The target was low molecular weight phosphotyrosine protein phosphatase, an enzyme that removes phosphate from phosphorylated tyrosines. The binding site lay mostly on its loops, where exposed tyrosines sat among acidic residues, and the binder was a 71-residue minibinder.

Target sequence: MCACVAQERFRRAQWAPECARGKMAEQVPKSVLFVCLGNICRSPIAEAVFRKLVTDQKLSDHWRIDSAATSTYEIGNPPDYRGQSCMKKHGVPMNHTARQVTKEDFATFDYILCMDESNLRDLNRKSNQIKNCKAKIELLGSYDPQNQLIIEDPYYGSESDFETVYQQCVRCCRAFLEKAR

Starting binder sequence: MKKYKLTVKEVITMMEEHIDRPEYWIKDLYKKAKKGDKEAEKNLKELLKRFRGDMEEILEHLEEAVKRELQ

The predicted pose of the binder on its target:
Amino acid sequence: MCACVAQERFRRAQWAPECARGKMAEQVPKSVLFVCLGNICRSPIAEAVFRKLVTDQKLSDHWRIDSAATSTYEIGNPPDYRGQSCMKKHGVPMNHTARQVTKEDFATFDYILCMDESNLRDLNRKSNQIKNCKAKIELLGSYDPQNQLIIEDPYYGSESDFETVYQQCVRCCRAFLEKAR
Amino acid sequence: MKKYKLTVKEVITMMEEHIDRPEYWIKDLYKKAKKGDKEAEKNLKELLKRFRGDMEEILEHLEEAVKRELQ
Repeated sequence: MCACVAQERFRRAQWAPECARGKMAEQVPKSVLFVCLGNICRSPIAEAVFRKLVTDQKLSDHWRIDSAATSTYEIGNPPDYRGQSCMKKHGVPMNHTARQVTKEDFATFDYILCMDESNLRDLNRKSNQIKNCKAKIELLGSYDPQNQLIIEDPYYGSESDFETVYQQCVRCCRAFLEKAR
Repeated sequence: MKKYKLTVKEVITMMEEHIDRPEYWIKDLYKKAKKGDKEAEKNLKELLKRFRGDMEEILEHLEEAVKRELQ
């Protein structure tokens, strides 16, 4: 948590005695964007899992959390019904409308965590067009203590494959939160 | 898939990204079905039906986009 208060009266004239920002949004703590191909099957689950983890630990004010797609397929759609059913079964709220990742996302998020190597390749290609990319782009599965690096796209899979994605996201998001605190 | 006015370029990208999507599941289910797994065989048939429908929808978008952009 960062307290931006007037700590030094001796600063240069262009530096205000108090934090010159004044806006709460400029003091946004850590931030994470979960990314997959369509933003309906995997990344909304990761987002919802992480949001619940930080909420349960009373860390909601410390995190900006969102998810997005590399593609345009599903812009405007809610998550896949199979994923919605999975999350309801586990008591994890999930409310999201699919959107595509933007240039601003690379400049404003601390972490962009994606699901598979195709996502990672696409994100790295997009980030190369950004002069000041802030985001650290990684596979979410790189945090998995069980070393299941790839979170496979369940779109053409079955409902049990959504449960697998959920369990992977829980493990990875827990480990990520512990390391990024 | 959401229906809205897509450009030809956007639909081509959608096709390219979608064509490979079922590959992992087709290989897994086909292997199991060849060994007599009836649930895998059922799931493979359902996958193929869904994939056909998704590709048909993408082709509709392409036809519409081409028509709009050539007018």

All structures and outcomes here were computed, with each design judged by a score of its predicted interface and none by experiment.

The starting design was the first baseline. Its first helix laid Met14 and His18 against target Tyr73, and Arg21 and Trp25 along the target loop from Asp153 to Gly157. Its second helix met Tyr155 and Tyr156 of that loop.

The first design combined P22A and L47F, and it ranked worse than the baseline. Binder Pro22 and Leu47, one on each helix, had both rested against target Tyr156. The variant could not be placed reliably on the target, so its contacts were unknown. A bulkier phenylalanine may have crowded the tyrosine, but the edits were not separated.

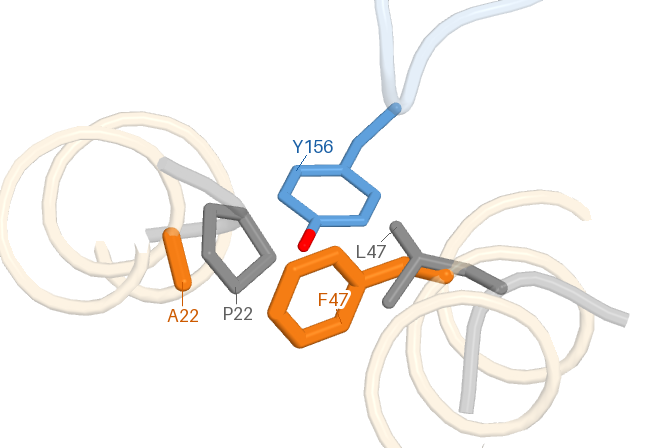
L47F and P22A beside target Tyr156, with old side chains in gray, new ones in orange and the target in blue. These views use one predicted model apiece and draw its polar contacts as dashes; the text goes by what most predictions agree on, which may be fewer bonds.

R21A alone gave a poorer predicted binder. Binder Arg21 had formed a salt bridge with target Asp153 while lying against Leu37, Tyr155 and Tyr156. Alanine has neither the charge nor the reach for this, which probably explained why no dependable binding mode emerged.

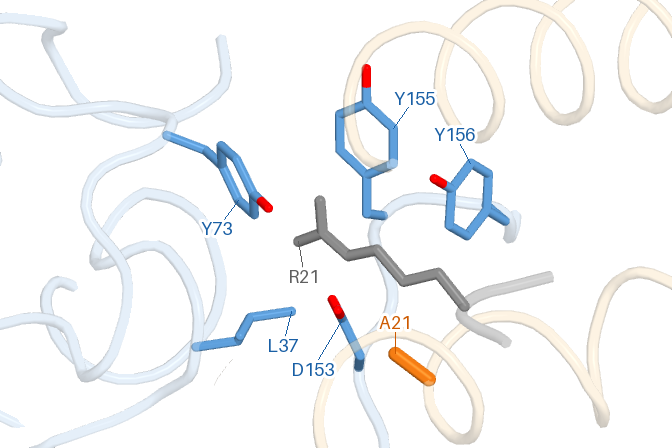
R21A with target Leu37, Asp153, Tyr155 and Tyr156.

R21L was also inferior by the score, and its placement was uncertain. Leucine kept some of the hydrocarbon bulk of the binder's arginine but could not pair with target Asp153. This suggested that a hydrophobic side chain was not enough without the length or the charge.

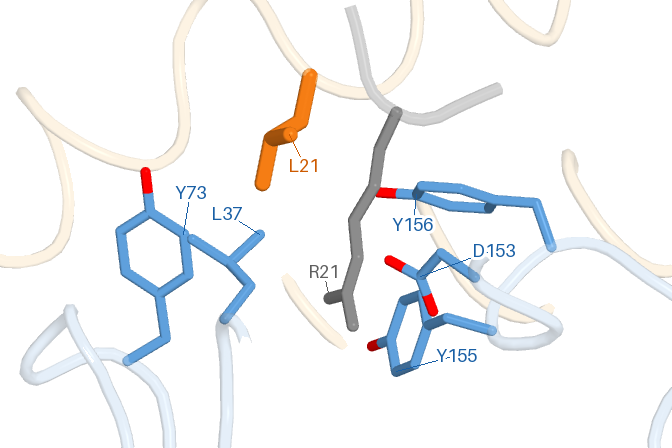
R21L among target Leu37, Asp153, Tyr155 and Tyr156.

A design carrying E17L, R50Y and D54Y was expected to be a weaker binder. In the baseline, binder Glu17 touched target Leu37, binder Arg50 bonded to target Asp80 and the Tyr155 backbone, and binder Asp54 hydrogen-bonded to target Tyr155 and Tyr156. Large rings may have disrupted this polar network, though the modelled complex was too uncertain to show it.

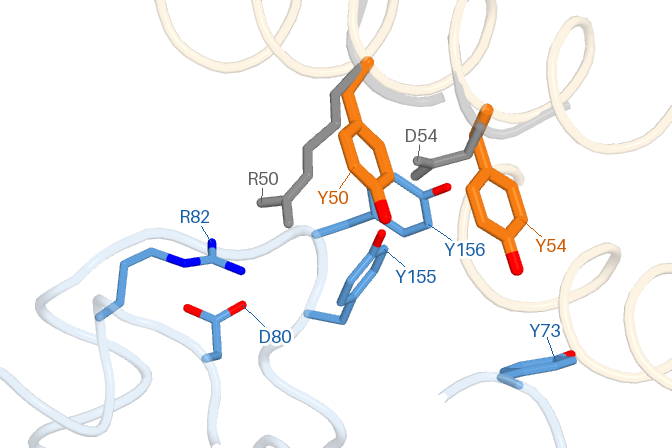
R50Y and D54Y, laid onto the baseline pose, near target Asp80, Arg82, Tyr155 and Tyr156.

K2Y, P22F and F51I together ranked worse. Binder Lys2 had only grazed target Ile75, whereas binder Pro22 and Phe51 had helped enclose target Tyr156. Reshaping that enclosure seemed the likelier cause, but there was no trustworthy pose to check.

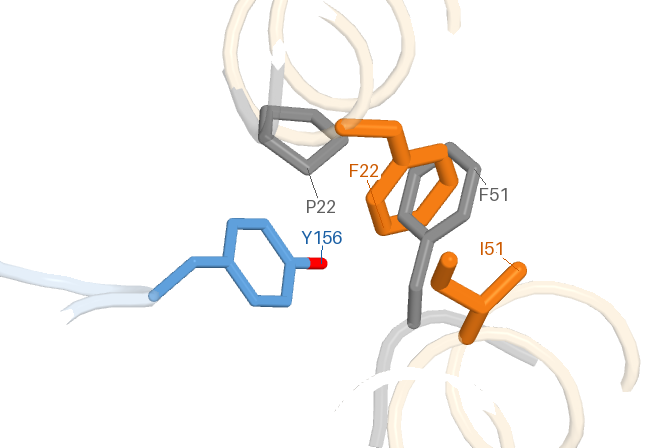
P22F and F51I around target Tyr156, overlaid on the baseline pose.

With H18V, R21M and W25G, the design was a poorer predicted binder and had no well-defined placement. The edits removed the binder side chains that had bonded to target Tyr156, the Asp153 carboxylate and the Asp153 backbone, respectively. Glycine may also have loosened the first helix.

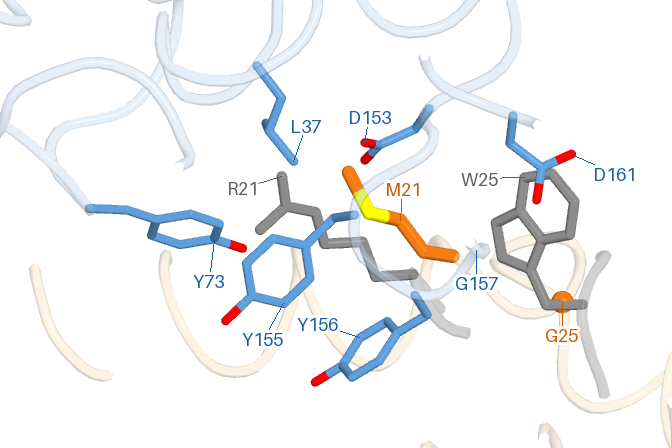
R21M and W25G on the baseline pose, with target Asp153, Tyr156, Gly157 and Asp161.

The combination of M1S, R21Y and F51V was inferior by the score. Binder Met1 had hardly reached the target, so the other edits were more plausible causes. Tyrosine could not supply the salt bridge to target Asp153, and valine offered target Tyr156 less surface than phenylalanine. The new contacts could not be predicted reliably.

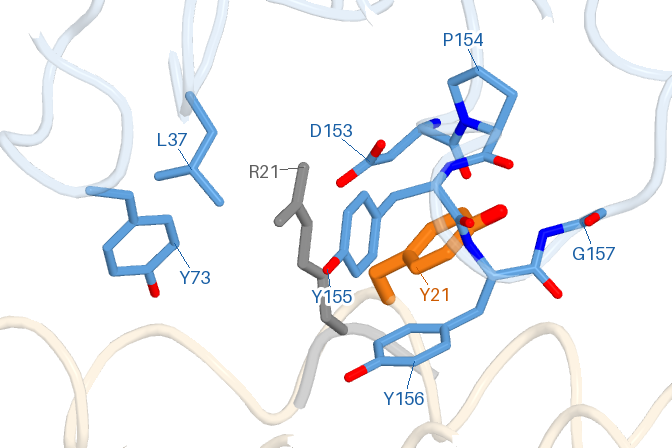
R21Y superimposed on the baseline pose, beside target Leu37, Asp153, Tyr155 and Tyr156.

H18W, R21M and W25K ranked worse as well, again without a credible pose. The binder still had a tryptophan and a positive charge in this stretch, but at different positions. The target loop around Asp153 apparently needed more than the same chemical groups somewhere nearby.

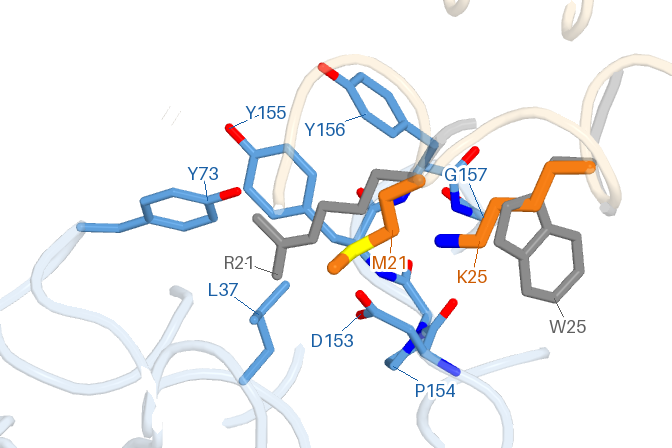
W25K and R21M, placed on the baseline pose, along target Asp153 to Gly157.

L6F was expected to be a stronger binder and became the baseline. Leu6, in the binder's N-terminal loop, had made no consistent contact, while phenylalanine reached target Thr72. Binder Glu17 and His18 gained hydrogen bonds to target Ser71, as did binder Asp54 to target Tyr73. Binder His18 no longer packed against target Tyr156, and binder Arg50 lost its salt bridge. The larger ring probably helped anchor the loop.

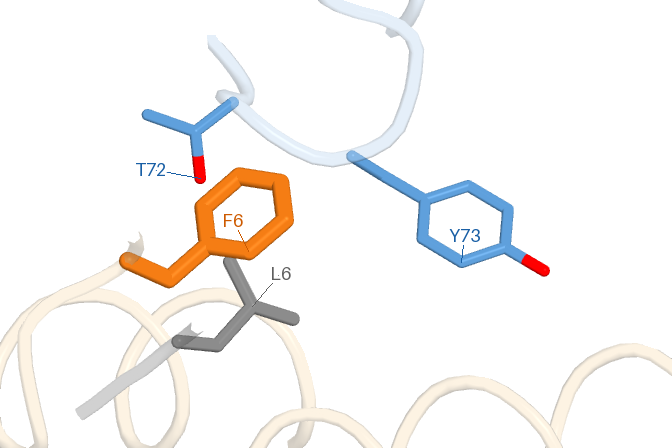
L6F next to target Thr72 and Tyr73.

Adding M14I and D28K gave a far better predicted binder, and both edits were carried forward. Binder Met14 had touched target Thr72 and Tyr73, whereas Ile14 met only Tyr73, now joined by binder Phe6. The new hydrogen bonds from binder His18 and Asp54 disappeared. Position 28 had no stable contact before or after. Isoleucine may have fitted the ring more snugly, and lysine may have suited the acidic surface nearby, but neither edit was tested alone.

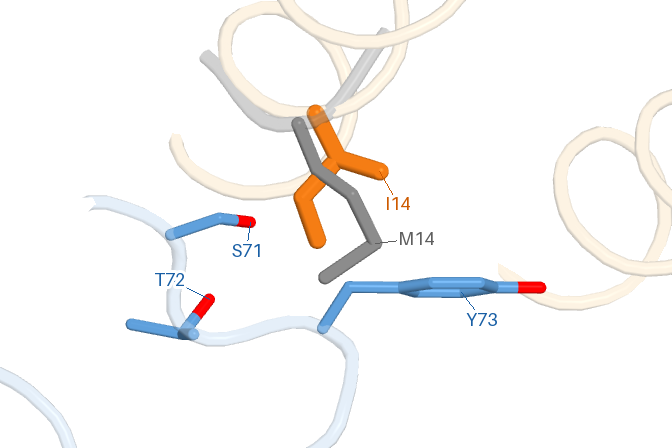
M14I with target Ser71, Thr72 and Tyr73.

I14T ranked far worse than this baseline. Binder Thr14 still touched target Tyr73, and binder Tyr4 and Glu10 even gained contacts, so the contact pattern did not explain the drop. Threonine is branched like isoleucine but smaller and polar, which suggested that Tyr73 needed a fuller hydrophobic partner.

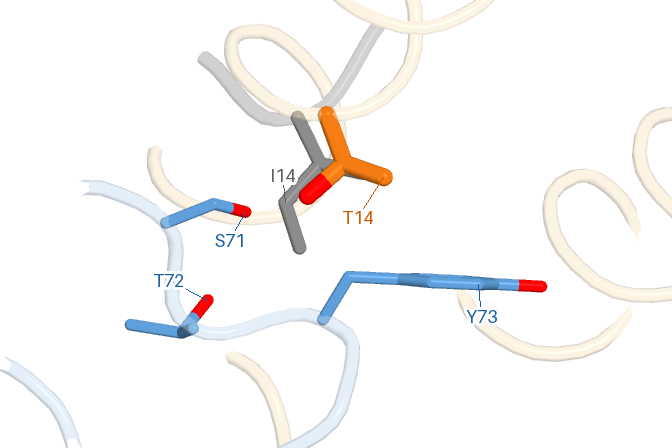
I14T facing target Ser71, Thr72 and Tyr73.

The design with I14N, E17T and H18I was far inferior by the score. Binder Asn14 stayed against target Tyr73 and added a hydrogen bond to Thr72. However, binder Thr17 lacked the bond to target Ser71, binder Ile18 lacked the contact with target Leu37, and binder Arg21 lost its salt bridge. Any of these could have mattered, as could another polar residue at position 14.

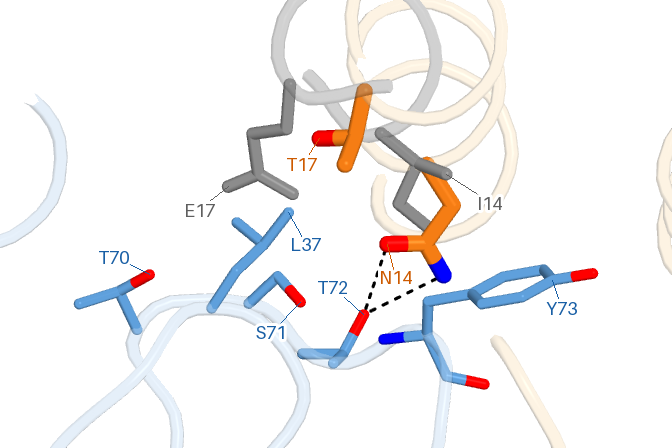
E17T and I14N near target Leu37, Ser71, Thr72 and Tyr73.

P22I with W25H made a poorer predicted binder. Binder Ile22 still leaned on target Tyr156. Binder His25 kept tryptophan's hydrogen bond to the target Asp153 backbone but no longer reached Pro154. The smaller ring may have covered the loop less well, or the branched isoleucine may have fitted awkwardly.

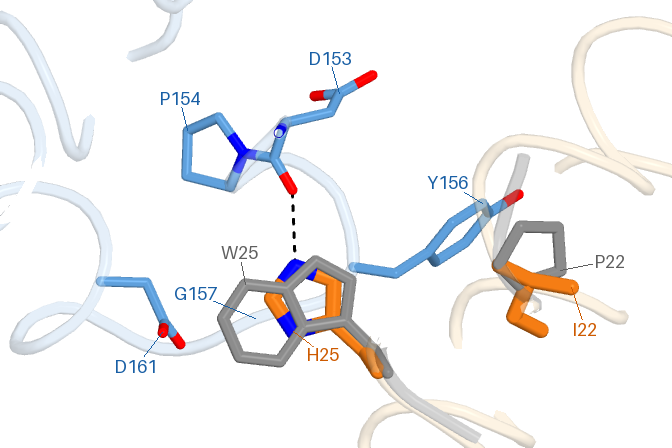
W25H and P22I with target Asp153, Pro154, Tyr156, Gly157 and Asp161.

Y4R, H18Q and P22A together ranked better and formed the next baseline. Binder Arg4 lay against target Ile75, where Tyr4 had held no lasting contact. Binder Gln18 exchanged histidine's contacts with target Leu37 and Tyr73 for packing and a hydrogen bond with Tyr156, which binder Ala22 also touched. Target Glu152 gained a hydrogen bond from binder Tyr24 and a salt bridge from binder Lys28. These polar links plausibly helped, though no single edit could be credited. Binder Trp25 lost its contact with target Pro154, so that contact appeared dispensable.

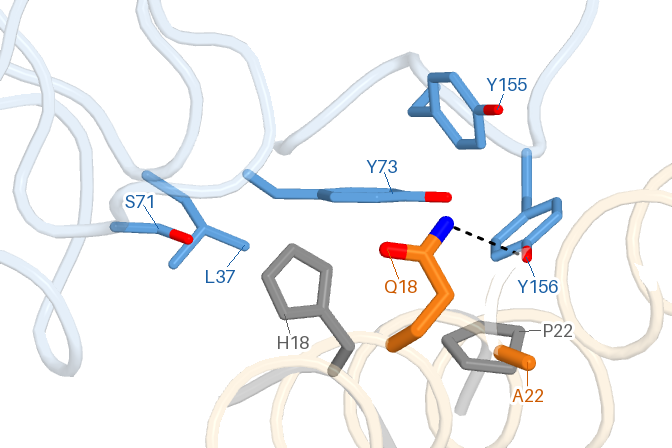
H18Q and P22A among target Leu37, Tyr73, Tyr155 and Tyr156.

K3R, F6W and Q18M produced a design expected to be a far weaker binder. Binder position 3 remained without a regular partner, and Trp6 met target Tyr73 as Phe6 had. Binder Met18 gave up the hydrogen bond and packing with target Tyr156 and only brushed Tyr73. Losing the amide was a likely cause, although the larger ring at position 6 could have contributed.

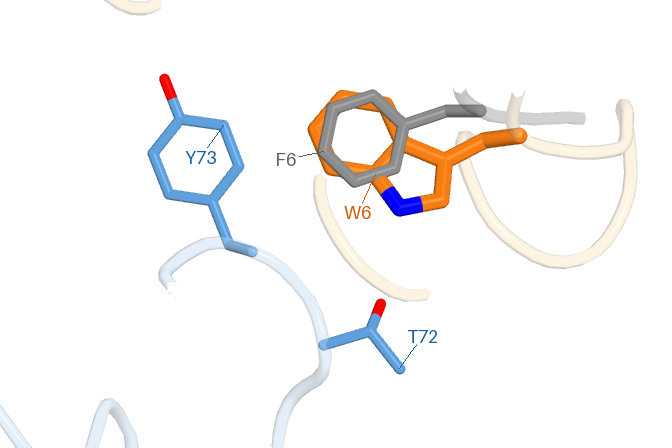
F6W beside target Thr72 and Tyr73.

F6L paired with D54A was inferior by the score. Back as leucine, binder position 6 let go of target Tyr73. Binder Ala54 could not make aspartate's hydrogen bonds to target Tyr155 and Tyr156, and binder Gln18 also lost hold of Tyr156. New contacts from binder Met1 and Arg4 apparently did not compensate.

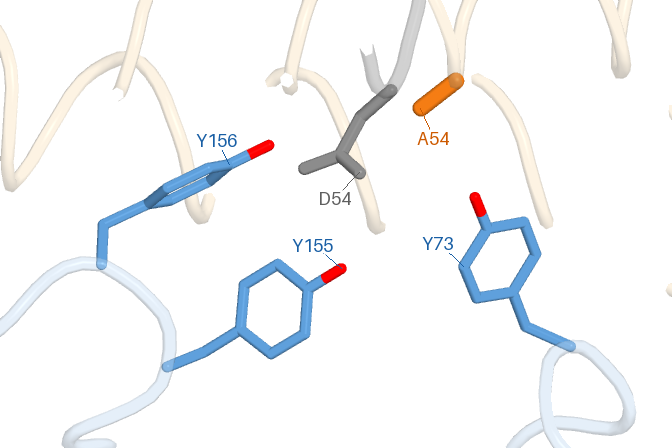
D54A with target Tyr73, Tyr155 and Tyr156.

K3V and W25F ranked worse. Neither residue at binder position 3 engaged the target consistently. Binder Phe25 kept the packing against target Tyr156, Gly157 and Asp161, but had no ring NH to donate to the Asp153 backbone. The bonds from binder Tyr24 and Lys28 to target Glu152 went too, pointing to W25F as the likelier cause.

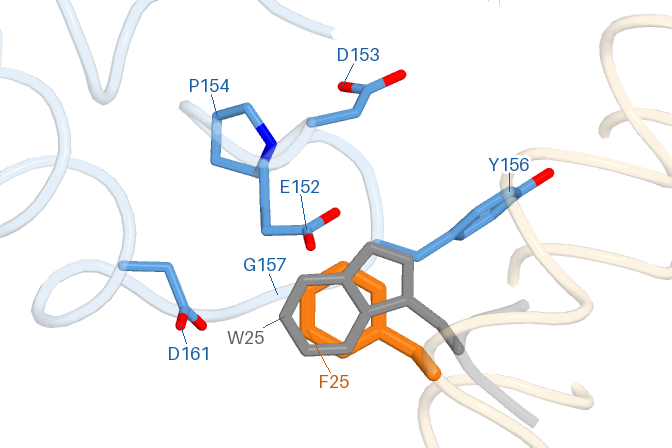
W25F near target Glu152, Asp153, Tyr156, Gly157 and Asp161.

R21N, R50S and H61L gave a far poorer predicted binder that could not be positioned with confidence. Both binder arginines had lain against target Tyr155 and Tyr156, with Arg21 also pairing with target Asp153, while binder His61 had only skimmed target Tyr73. The short replacements for the arginines probably left the tyrosine loop unsupported.

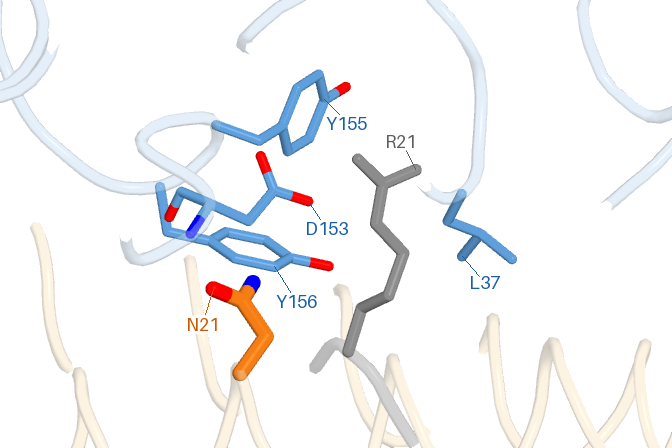
R21N with target Leu37, Asp153, Tyr155 and Tyr156.

The best design overall carried Y4R, L6F, M14I, H18Q, P22A and D28K. It ranked far better than the start, and its interface was predicted with confidence.

Final binder sequence: MKKRKFTVKEVITIMEEQIDRAEYWIKKLYKKAKKGDKEAEKNLKELLKRFRGDMEEILEHLEEAVKRELQ

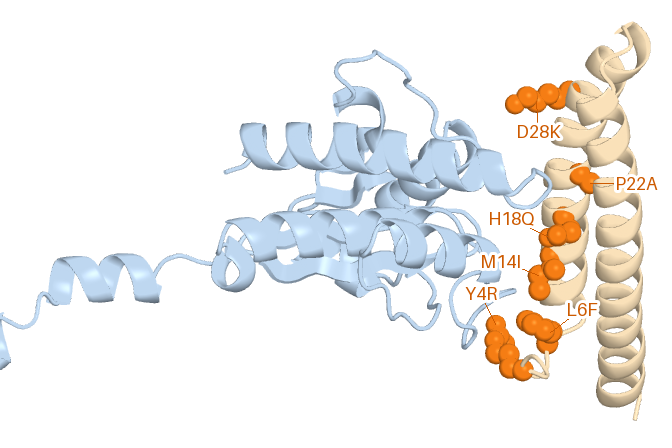
The final complex, with the target in pale blue, the binder in pale orange and side chains that differ from the start as orange spheres.

The predictions favored a binder that surrounded target Tyr156 and bonded to its loop. Arginine at binder position 21 supplied both reach and a charge for target Asp153, and every design that replaced it ranked worse. Evidence for the neighboring positions came from combined edits. It favored binder Trp25 for a broad ring with a hydrogen bond donor, Gln18 and Asp54 as polar partners for the loop's tyrosines, and Ala22, Leu47, Arg50 and Phe51 to complete the enclosure. At the edge, binder Tyr24 and Lys28 complemented target Glu152.

Around target Tyr73, the predictions favored hydrophobic packing from phenylalanine at binder position 6 and isoleucine at 14, with binder Glu17 bonding to nearby target Ser71. They disfavored a small polar residue at 14, smaller side chains at 25, and edits that removed the hydrogen bonding groups at 18 or 54. Extra contacts near the binder's N-terminus did not rescue designs with those changes.